# Interface edits in a minibinder against a bacterial SnoaL-like domain-containing protein

Target, a SnoaL-like domain-containing protein: MPNPESDRIAIRALIENWALWRDAGDWERFATVWHPVDGWMSATWFQGPAAEFIEQSRRGFDAGVSILHFLGGHTADVVGDRAVAQTKMTISQRASVDGVEVDVTCTGRFYDFLGRHGDSWTIVRRQPIYEKDRLDVVDPSTTLELDADLLRRFPTGYRHLGYLQTKAGFTVKPGLPGLKGEAVERLYQEGEKWLAGSQTAGDPR

Starting minibinder: LRGVLSPASDEGLPSPIRAYKAMFRRILDVYEAGDADTRRRARRAAQNALDVVERWIEEEGPSPQLDRVADGYRAQLREMSR

Modelled complex:
């Protein structure tokens, strides 16, 4: 019978693999981290089933979208065949905005709902929590003026990431969870229900 | 029945398509082990996987290997709907 410590180790490895395999374009291995039926990603630029997320990520990668993930501290709450994990993370995305090359660095947490299938853990739902970001021009001798109205469409936690992704042609979802507020509190409640046996990992809007 | 979806038929397929085939096989495992609600969700997941492959064919062009993958998915979806 597995024990909570070995489960926490396996869950951390799964989440580290997610970041490394996605950033490397290893789609075959990346697919294995997701529950094949229930896997769901709810990011700034995408909300949907894992299979579609993998394909849209592959399309971006092949088209030269430059996005990296850096992971830090990690915790997991394991109850039987269910878990909720939180992992510190930074999203680093480079793109051109109005002809100027920029870096956006967005820091927060991955909030993961996990389920055990046989001897393996998979992600049933991932909801990032976006806590703060900044945009830097890559060449400091250049200037870039940002559209203040566009910046204001997004919460402070991913304001610049949402800006960059909107300018790149993606539809960016407003109202995603940040450090504080109703959205993140609702997410925590959904995590508690998942650990208590809810049939779904919440309502990923 | 699962023959088109077996790992042995992955030869020459692009890495993303191999990923989708492997995911489809795992969907079938969930379907076969699941209750009615799980089976409904698994059928939906299988349809999503087929849609991904069909969109790939529309955008990147057909091939005998990709057509066989799509045909295999369609055949399995028909079985899951009986």
């Amino acid at each position: 019978m597995p024990n909570p410590e070995s489960d926490r180790i396996a869950i951390r490895a799964l989440i580290e693999n997610w970041a490394l395999w996605r950033d490397a374009g290893d789609w075959e291995r990346f697919a294995t981290v997701w529950h094949p039926v229930d896997g769901w990603m709810s990011a700034t630029w995408f909300q949907g089933p894992a299979a579609e997320f993998i394909e849209q990520s592959r399309r971006g990668f092949d088209a030269g979208v430059s996005i990296l993930h850096f992971l830090g501290g990690h915790t997991a709450d394991v109850v039987g065949d269910r878990a909720v994990a939180q992992t510190k993370m930074t999203i680093s995305q480079r793109a051109s905005v109005d002809g100027v090359e920029v870096d956006v660095t967005c820091t927060g947490r991955f909030y993961d709902f996990l389920g055990r299938h046989g001897d393996s853990w998979t992600i049933v739902r991932r909801q990032p929590i976006y806590e703060k970001d900044r945009l830097d021009v890559v060449d400091p001798s250049t200037t870039l003026e940002l559209d203040a109205d566009l910046l204001r469409r997004f919460p402070t936690g991913y304001r610049h990431l949402g800006y960059l992704q909107t300018k790149a042609g993606f539809t960016v979802k407003p109202g995603l969870p940040g450090l504080k507020g109703e959205a993140v509190e609702r997410l925590y409640q959904e995590g508690e229900k998942w650990l208590a046996g809810s049939q779904t990992a919440g309502d990923p809007r | 029945l699962r023959g088109v979806l077996s790992p042995a038929s992955d030869e020459g397929l692009p890495s993303p398509i191999r990923a989708y085939k492997a995911m489809f096989r795992r969907i079938l495992d969930v379907y076969e082990a699941g209750d009615a609600d799980t089976r409904r969700r698994a059928r939906r997941a299988a349809q999503n996987a087929l849609d991904v492959v069909e969109r790939w064919i529309e955008e990147e062009g057909p091939s005998p290997q990709l057509d066989r993958v799509a045909d295999g998915y369609r055949a399995q979806l028909r079985e899951m709907s009986r």

All structures and outcomes below were predicted computationally, and binding was never measured.

## Round 1: I27Y

I27Y, in helix 1 of the starting design, was predicted to weaken binding greatly. The binder's Ile27 had rested against Pro36 and Val37 in a target loop, whereas the variant could not be placed reliably. A bulky aromatic ring may not have fitted against this small nonpolar patch.

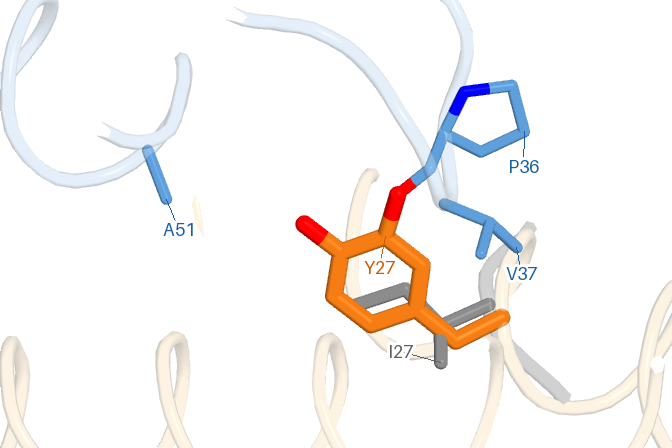
I27Y near target Pro36, Val37 and Ala51, with the old side chain gray, the new one orange and target residues blue. These views use one predicted model apiece and draw its polar contacts as dashes; a bond that most other predictions lack is treated as absent in the text.

## Round 2: R55L+E59D

The helix 2 pair R55L+E59D performed about as well in silico as the parent (the best design so far) and was not kept. Leu55 gave up a salt bridge to target Glu52 and only grazed target Arg59, while the shorter Asp59 preserved the bridge to that arginine. Binder Val52 gained contact with target Ala51. The Glu52 bridge therefore seemed dispensable in this combination.

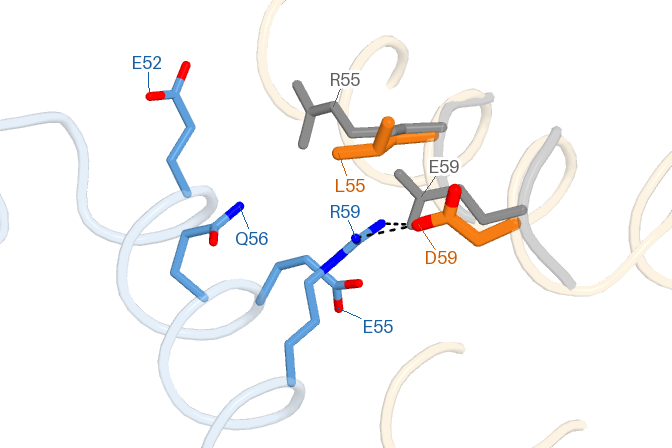
R55L+E59D with target Glu52, Glu55, Gln56 and Arg59.

## Round 3: A19V+R41M

The A19V+R41M variant was expected to be a much weaker binder than the parent. In helix 1, Val19 reached target Trp27 as well as Glu28. In helix 2, the uncharged Met41 lost the salt bridge to target Asp38, and elsewhere binder Met23 left target Pro36. Either the lost charge pair or crowding by valine could have been responsible.

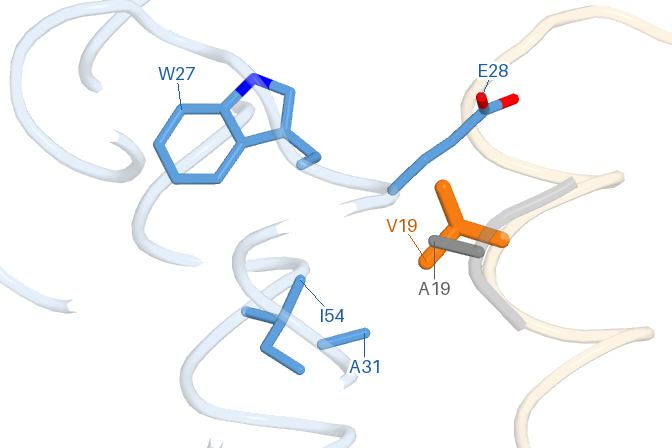
A19V with target Trp27, Glu28, Ala31 and Ile54.

## Round 4: A42G

Predicted binding was essentially unchanged by A42G in helix 2, and the parent was retained. Without its methyl group, the residue only brushed target Val37, and binder Ala19 lost contact with target Glu28. Neither small contact appeared essential.

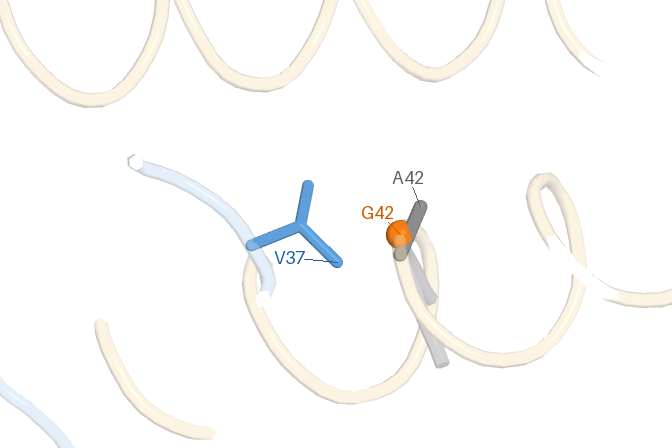
A42G beside target Val37.

## Round 5: R41Y+R55I

R41Y+R55I underperformed the parent in silico by a wide margin. The two helix 2 arginines had paired with target Asp38 and Glu52, respectively, and no dependable binding mode emerged for the variant. Since round 2 had tolerated the loss of Arg55, position 41 was the likelier cause, although neither edit was tested alone.

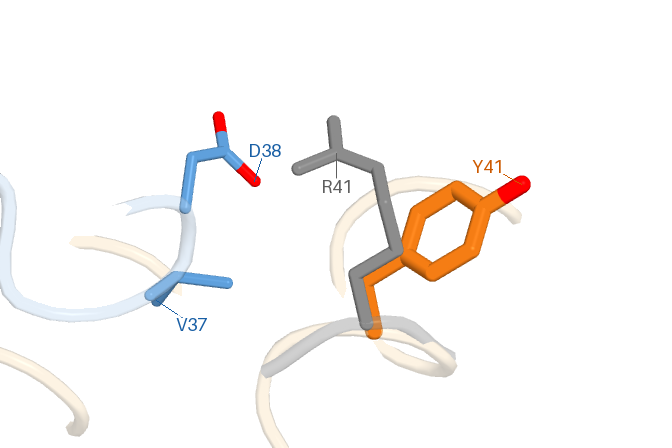
R41Y with target Val37 and Asp38.

## Round 6: R18Y+V52F

Together, R18Y+V52F were predicted to weaken binding sharply. Arg18 in helix 1 had formed a salt bridge with target Glu28, but Tyr18 found no lasting partner, and neighbouring Ala19 also left that glutamate. In helix 2, Phe52 kept valine's contact with target Glu55 but not with target Glu52. Both rings thus touched less of the target than the residues they replaced, which may explain the decline.

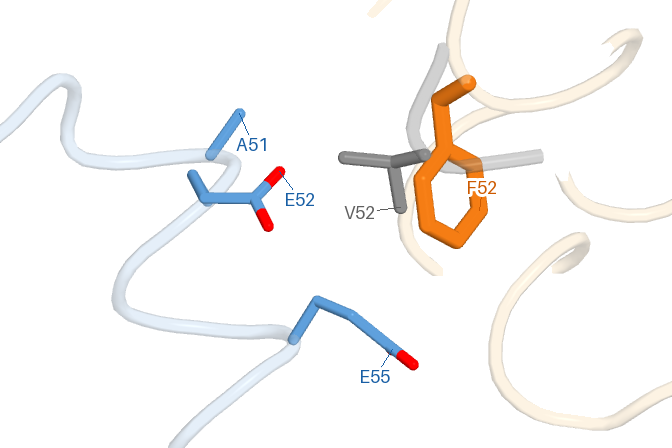
V52F with target Ala51, Glu52 and Glu55.

## Round 7: A45M

With A45M in helix 2, the design was expected to be a weaker binder. Methionine kept alanine's contact with target Val37 and extended to target Pro49, but binder Met23 came away from target Ala51. The longer side chain may have gained its reach by disturbing the surrounding fit.

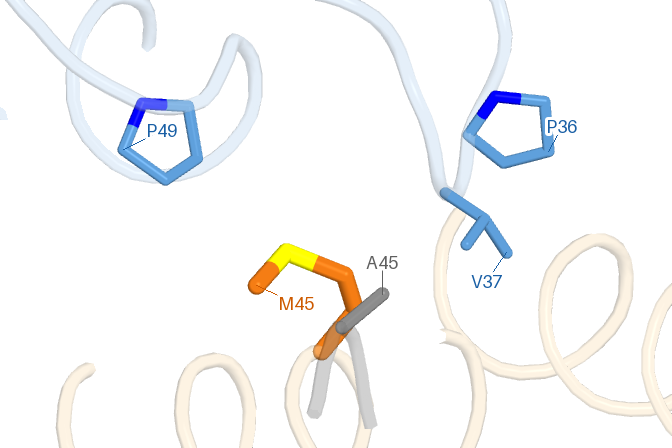
A45M with target Pro36, Val37 and Pro49.

## Round 8: W56Y

W56Y, in helix 2, outperformed the starting design in silico and became the new parent. Like tryptophan, Tyr56 lay against target Arg58, a common pairing for an aromatic ring and a cationic side chain. Binder Val52 also gained target Ala51. The smaller ring may have let the helix settle better, although the same added contact had brought no net benefit in round 2.

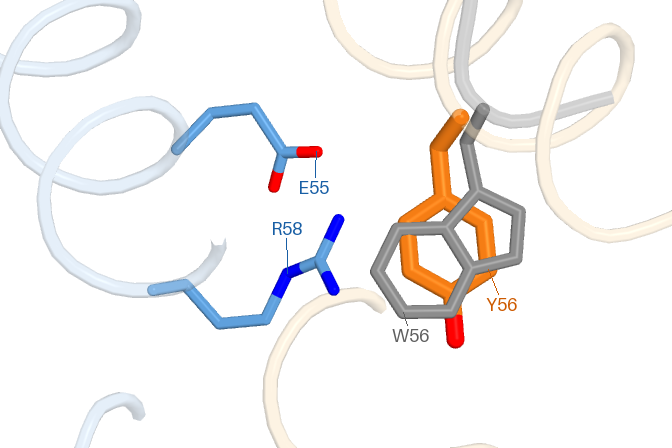
W56Y with target Glu55 and Arg58.

## Round 9: P16S+M23F

The helix 1 edits P16S+M23F were predicted to weaken binding relative to the new parent. Ser16 still touched target Arg58. Phe23 kept target Pro36 and Ala51 but exchanged Ala31 for Ala50 and Ile54, while binder Glu60 lost a salt bridge to target Arg58. A rigid ring may have suited this nonpolar surface less than flexible methionine, or proline may have helped to shape the helix.

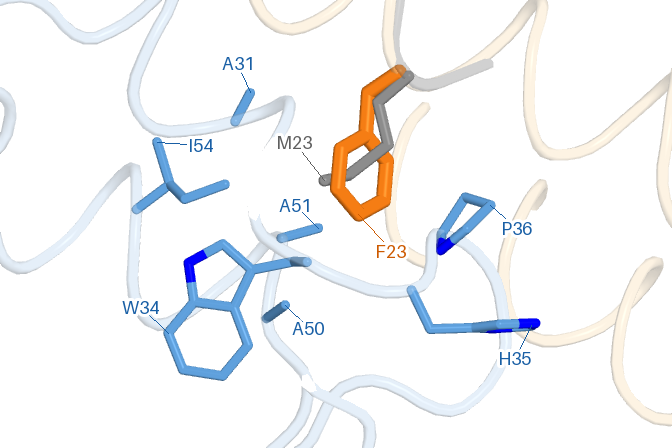
M23F among target residues including Ala31, Pro36, Ala50, Ala51 and Ile54.

## Round 10: A19V+A45M

Combining A19V+A45M gave a design expected to be a far weaker binder. Val19 touched target Glu28 in addition to Trp27, alanine's partner in this parent, and Met45 stayed on target Val37. Binder Tyr20 traded target Ile54 for Ala51 and lost its hydrogen bond to the backbone of target Glu55. Together with rounds 3 and 7, this suggested that extra bulk at these alanines displaced useful contacts nearby.

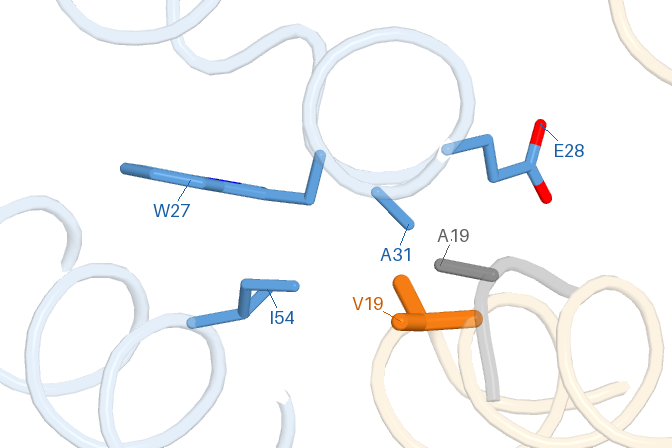
A19V beside target Trp27, Glu28, Ala31 and Ile54.

## Round 11: I27L+E60K

I27L+E60K was predicted to strengthen binding, and both edits joined W56Y in the parent. Leu27 kept target Val37 while releasing Pro36. In helix 2, Lys60 replaced the salt bridge to target Arg58 with one to target Asp62. This left the lysine near a like charge, but binder Glu59 now paired with Arg58, and binder Tyr56 gained target Glu55. An unfavorable approach between binder Asp10 and target Glu28 also disappeared. Better charge pairing was a plausible explanation, but the two edits' contributions were not separated.

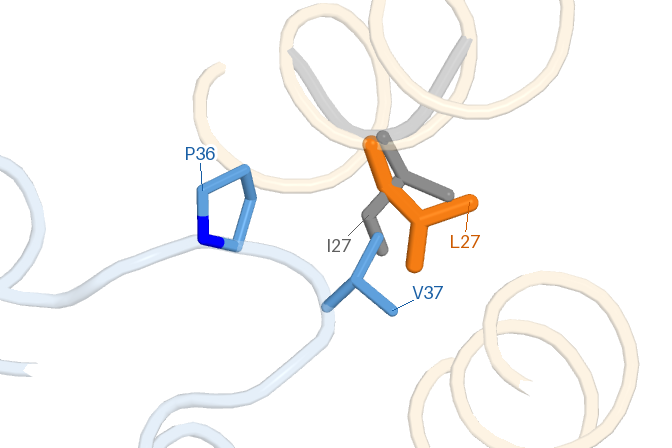
I27L with target Pro36 and Val37.

## Round 12: P16W+R18I

In silico, P16W+R18I greatly underperformed the updated parent. Trp16 spread from target Arg58 onto Trp27 and Glu55, and Ile18 touched target Glu28 without a salt bridge. Binder Tyr20 lost packing and a hydrogen bond with target Glu55, bonding instead to the backbone of target Ala51. The large indole may have pushed the tyrosine out of place.

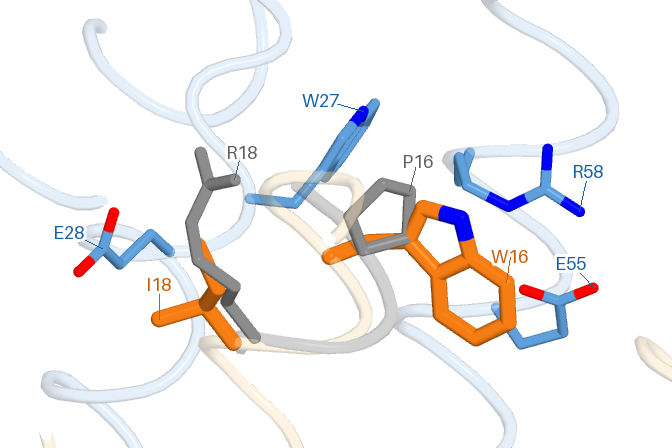
P16W+R18I with target Trp27, Glu28, Glu55 and Arg58.

## Round 13: L27H+R41K

The design carrying L27H+R41K was expected to be a much weaker binder. In the parent, Leu27 had covered target Val37 and Arg41 had paired with target Asp38, but the variant's placement was too uncertain to assign contacts. Polar histidine may have been a poor match for valine, and lysine, though still positive, lacked arginine's reach and hydrogen-bonding geometry.

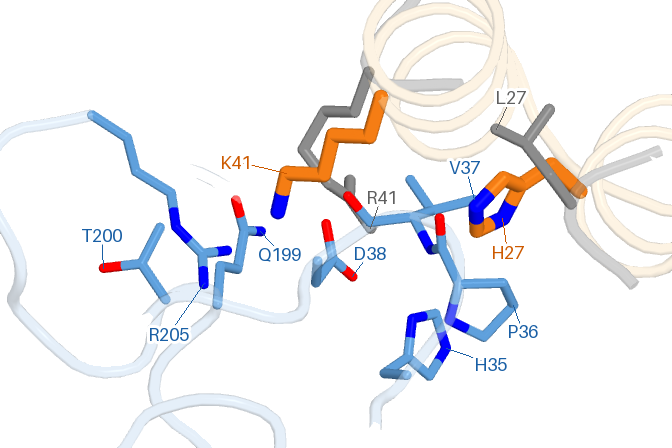
L27H+R41K laid onto the parent's pose, with target residues including His35, Pro36, Val37 and Asp38.

## Round 14: R41G

On its own, R41G was predicted to weaken binding. The salt bridge to target Asp38 vanished, leaving a glancing contact with target Val37, and binder Met23 lost target Ile54. This isolated a contribution from Arg41, probably its charge pair, although glycine may also have loosened helix 2.

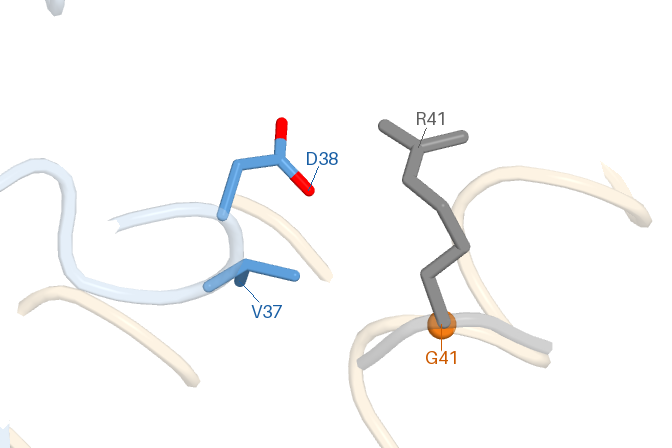
R41G with target Val37 and Asp38.

## Round 15: R18L

R18L made little difference in silico and was not carried forward. Leu18 still lay against target Glu28 but could not form arginine's salt bridge. Packing alone apparently sufficed here, so the loss of that bridge was unlikely to explain rounds 6 and 12 by itself.

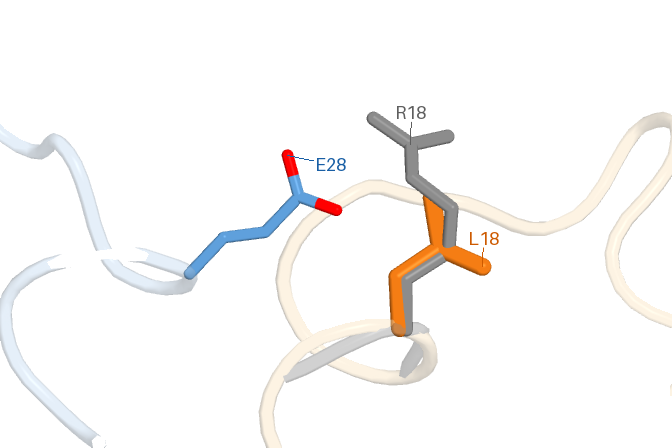
R18L beside target Glu28.

## Round 16: L27I+Y56W

The double reversion L27I+Y56W underperformed the parent in silico. Ile27 regained target Pro36, while Trp56 kept target Arg58 but lost Glu55. Binder Tyr20 lost its hydrogen bond to the target Glu55 backbone, binder Val52 left target Ala51, and binder Lys60 no longer paired with target Asp62. The lysine's bridge thus seemed to depend on Leu27, Tyr56 or both.

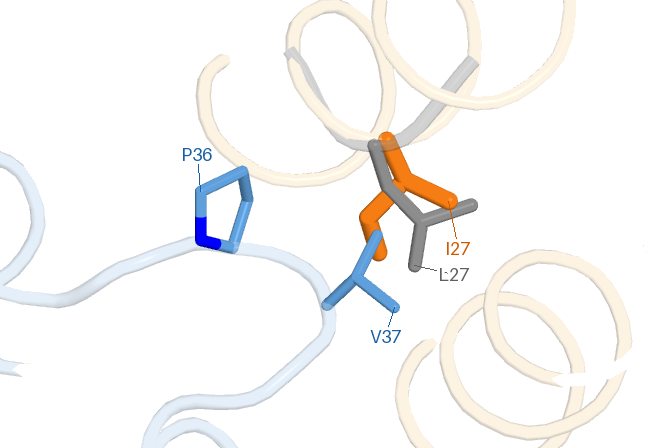
L27I with target Pro36 and Val37.

## Round 17: A42M

A42M was predicted to weaken binding severely. Met42 remained on target Val37, but binder Val30 lost target His35 and Val37, and binder Asp10 again approached the like-charged target Glu28. A new hydrogen bond from binder Arg26 to target His117 did not compensate. Since glycine had been tolerated at position 42, excess bulk was the likely problem.

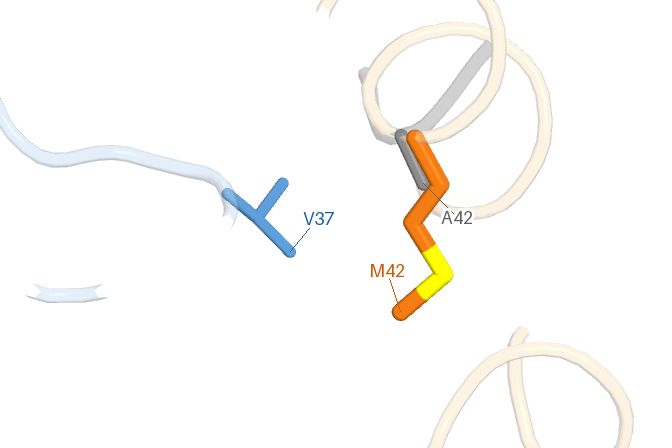
A42M beside target Val37.

## Final design: I27L+W56Y+E60K

The best design was the parent established in round 11. It outperformed the starting design in silico, and its interface was predicted with confidence.

Final sequence: LRGVLSPASDEGLPSPIRAYKAMFRRLLDVYEAGDADTRRRARRAAQNALDVVERYIEEKGPSPQLDRVADGYRAQLREMSR

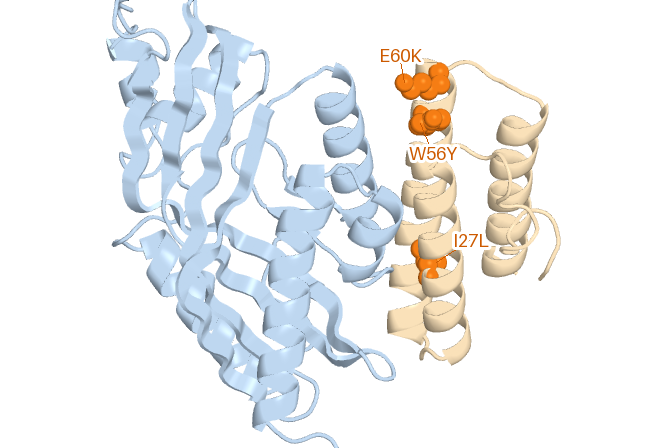
The final complex, with the target pale blue, the binder pale orange and the side chains changed by I27L+W56Y+E60K as orange spheres.

## What the predictions favored

Around the target loop from His35 to Asp38, the predictions favored a close, mostly aliphatic fit. Binder Leu27, Val30, Ala42 and Ala45 surrounded target Val37, and binder Arg41 paired with target Asp38. Nearby, the flexible binder Met23 lay across target Pro36, Ala51 and Ile54. Binder Tyr20 hydrogen-bonded to target Glu55, and binder Arg26 to the backbone of target Ala31 and Trp34, although neither binder residue was edited.

Along the target helix bearing Arg58, Arg59 and Asp62, the preferred binder had tyrosine rather than tryptophan at position 56, an acidic residue at 59 and, in combination with Leu27, lysine at 60. The salt bridges from binder Arg18 and Arg55 appeared to matter less.

The predictions disfavored removing binder Arg41, enlarging the alanines at 42 and 45, and placing tyrosine at 27. Paired edits also cast doubt on histidine at 27 and on added bulk at 16, 19, 23 and 52. Larger side chains that reached more of the target often cost their neighbours existing contacts and lowered predicted binding.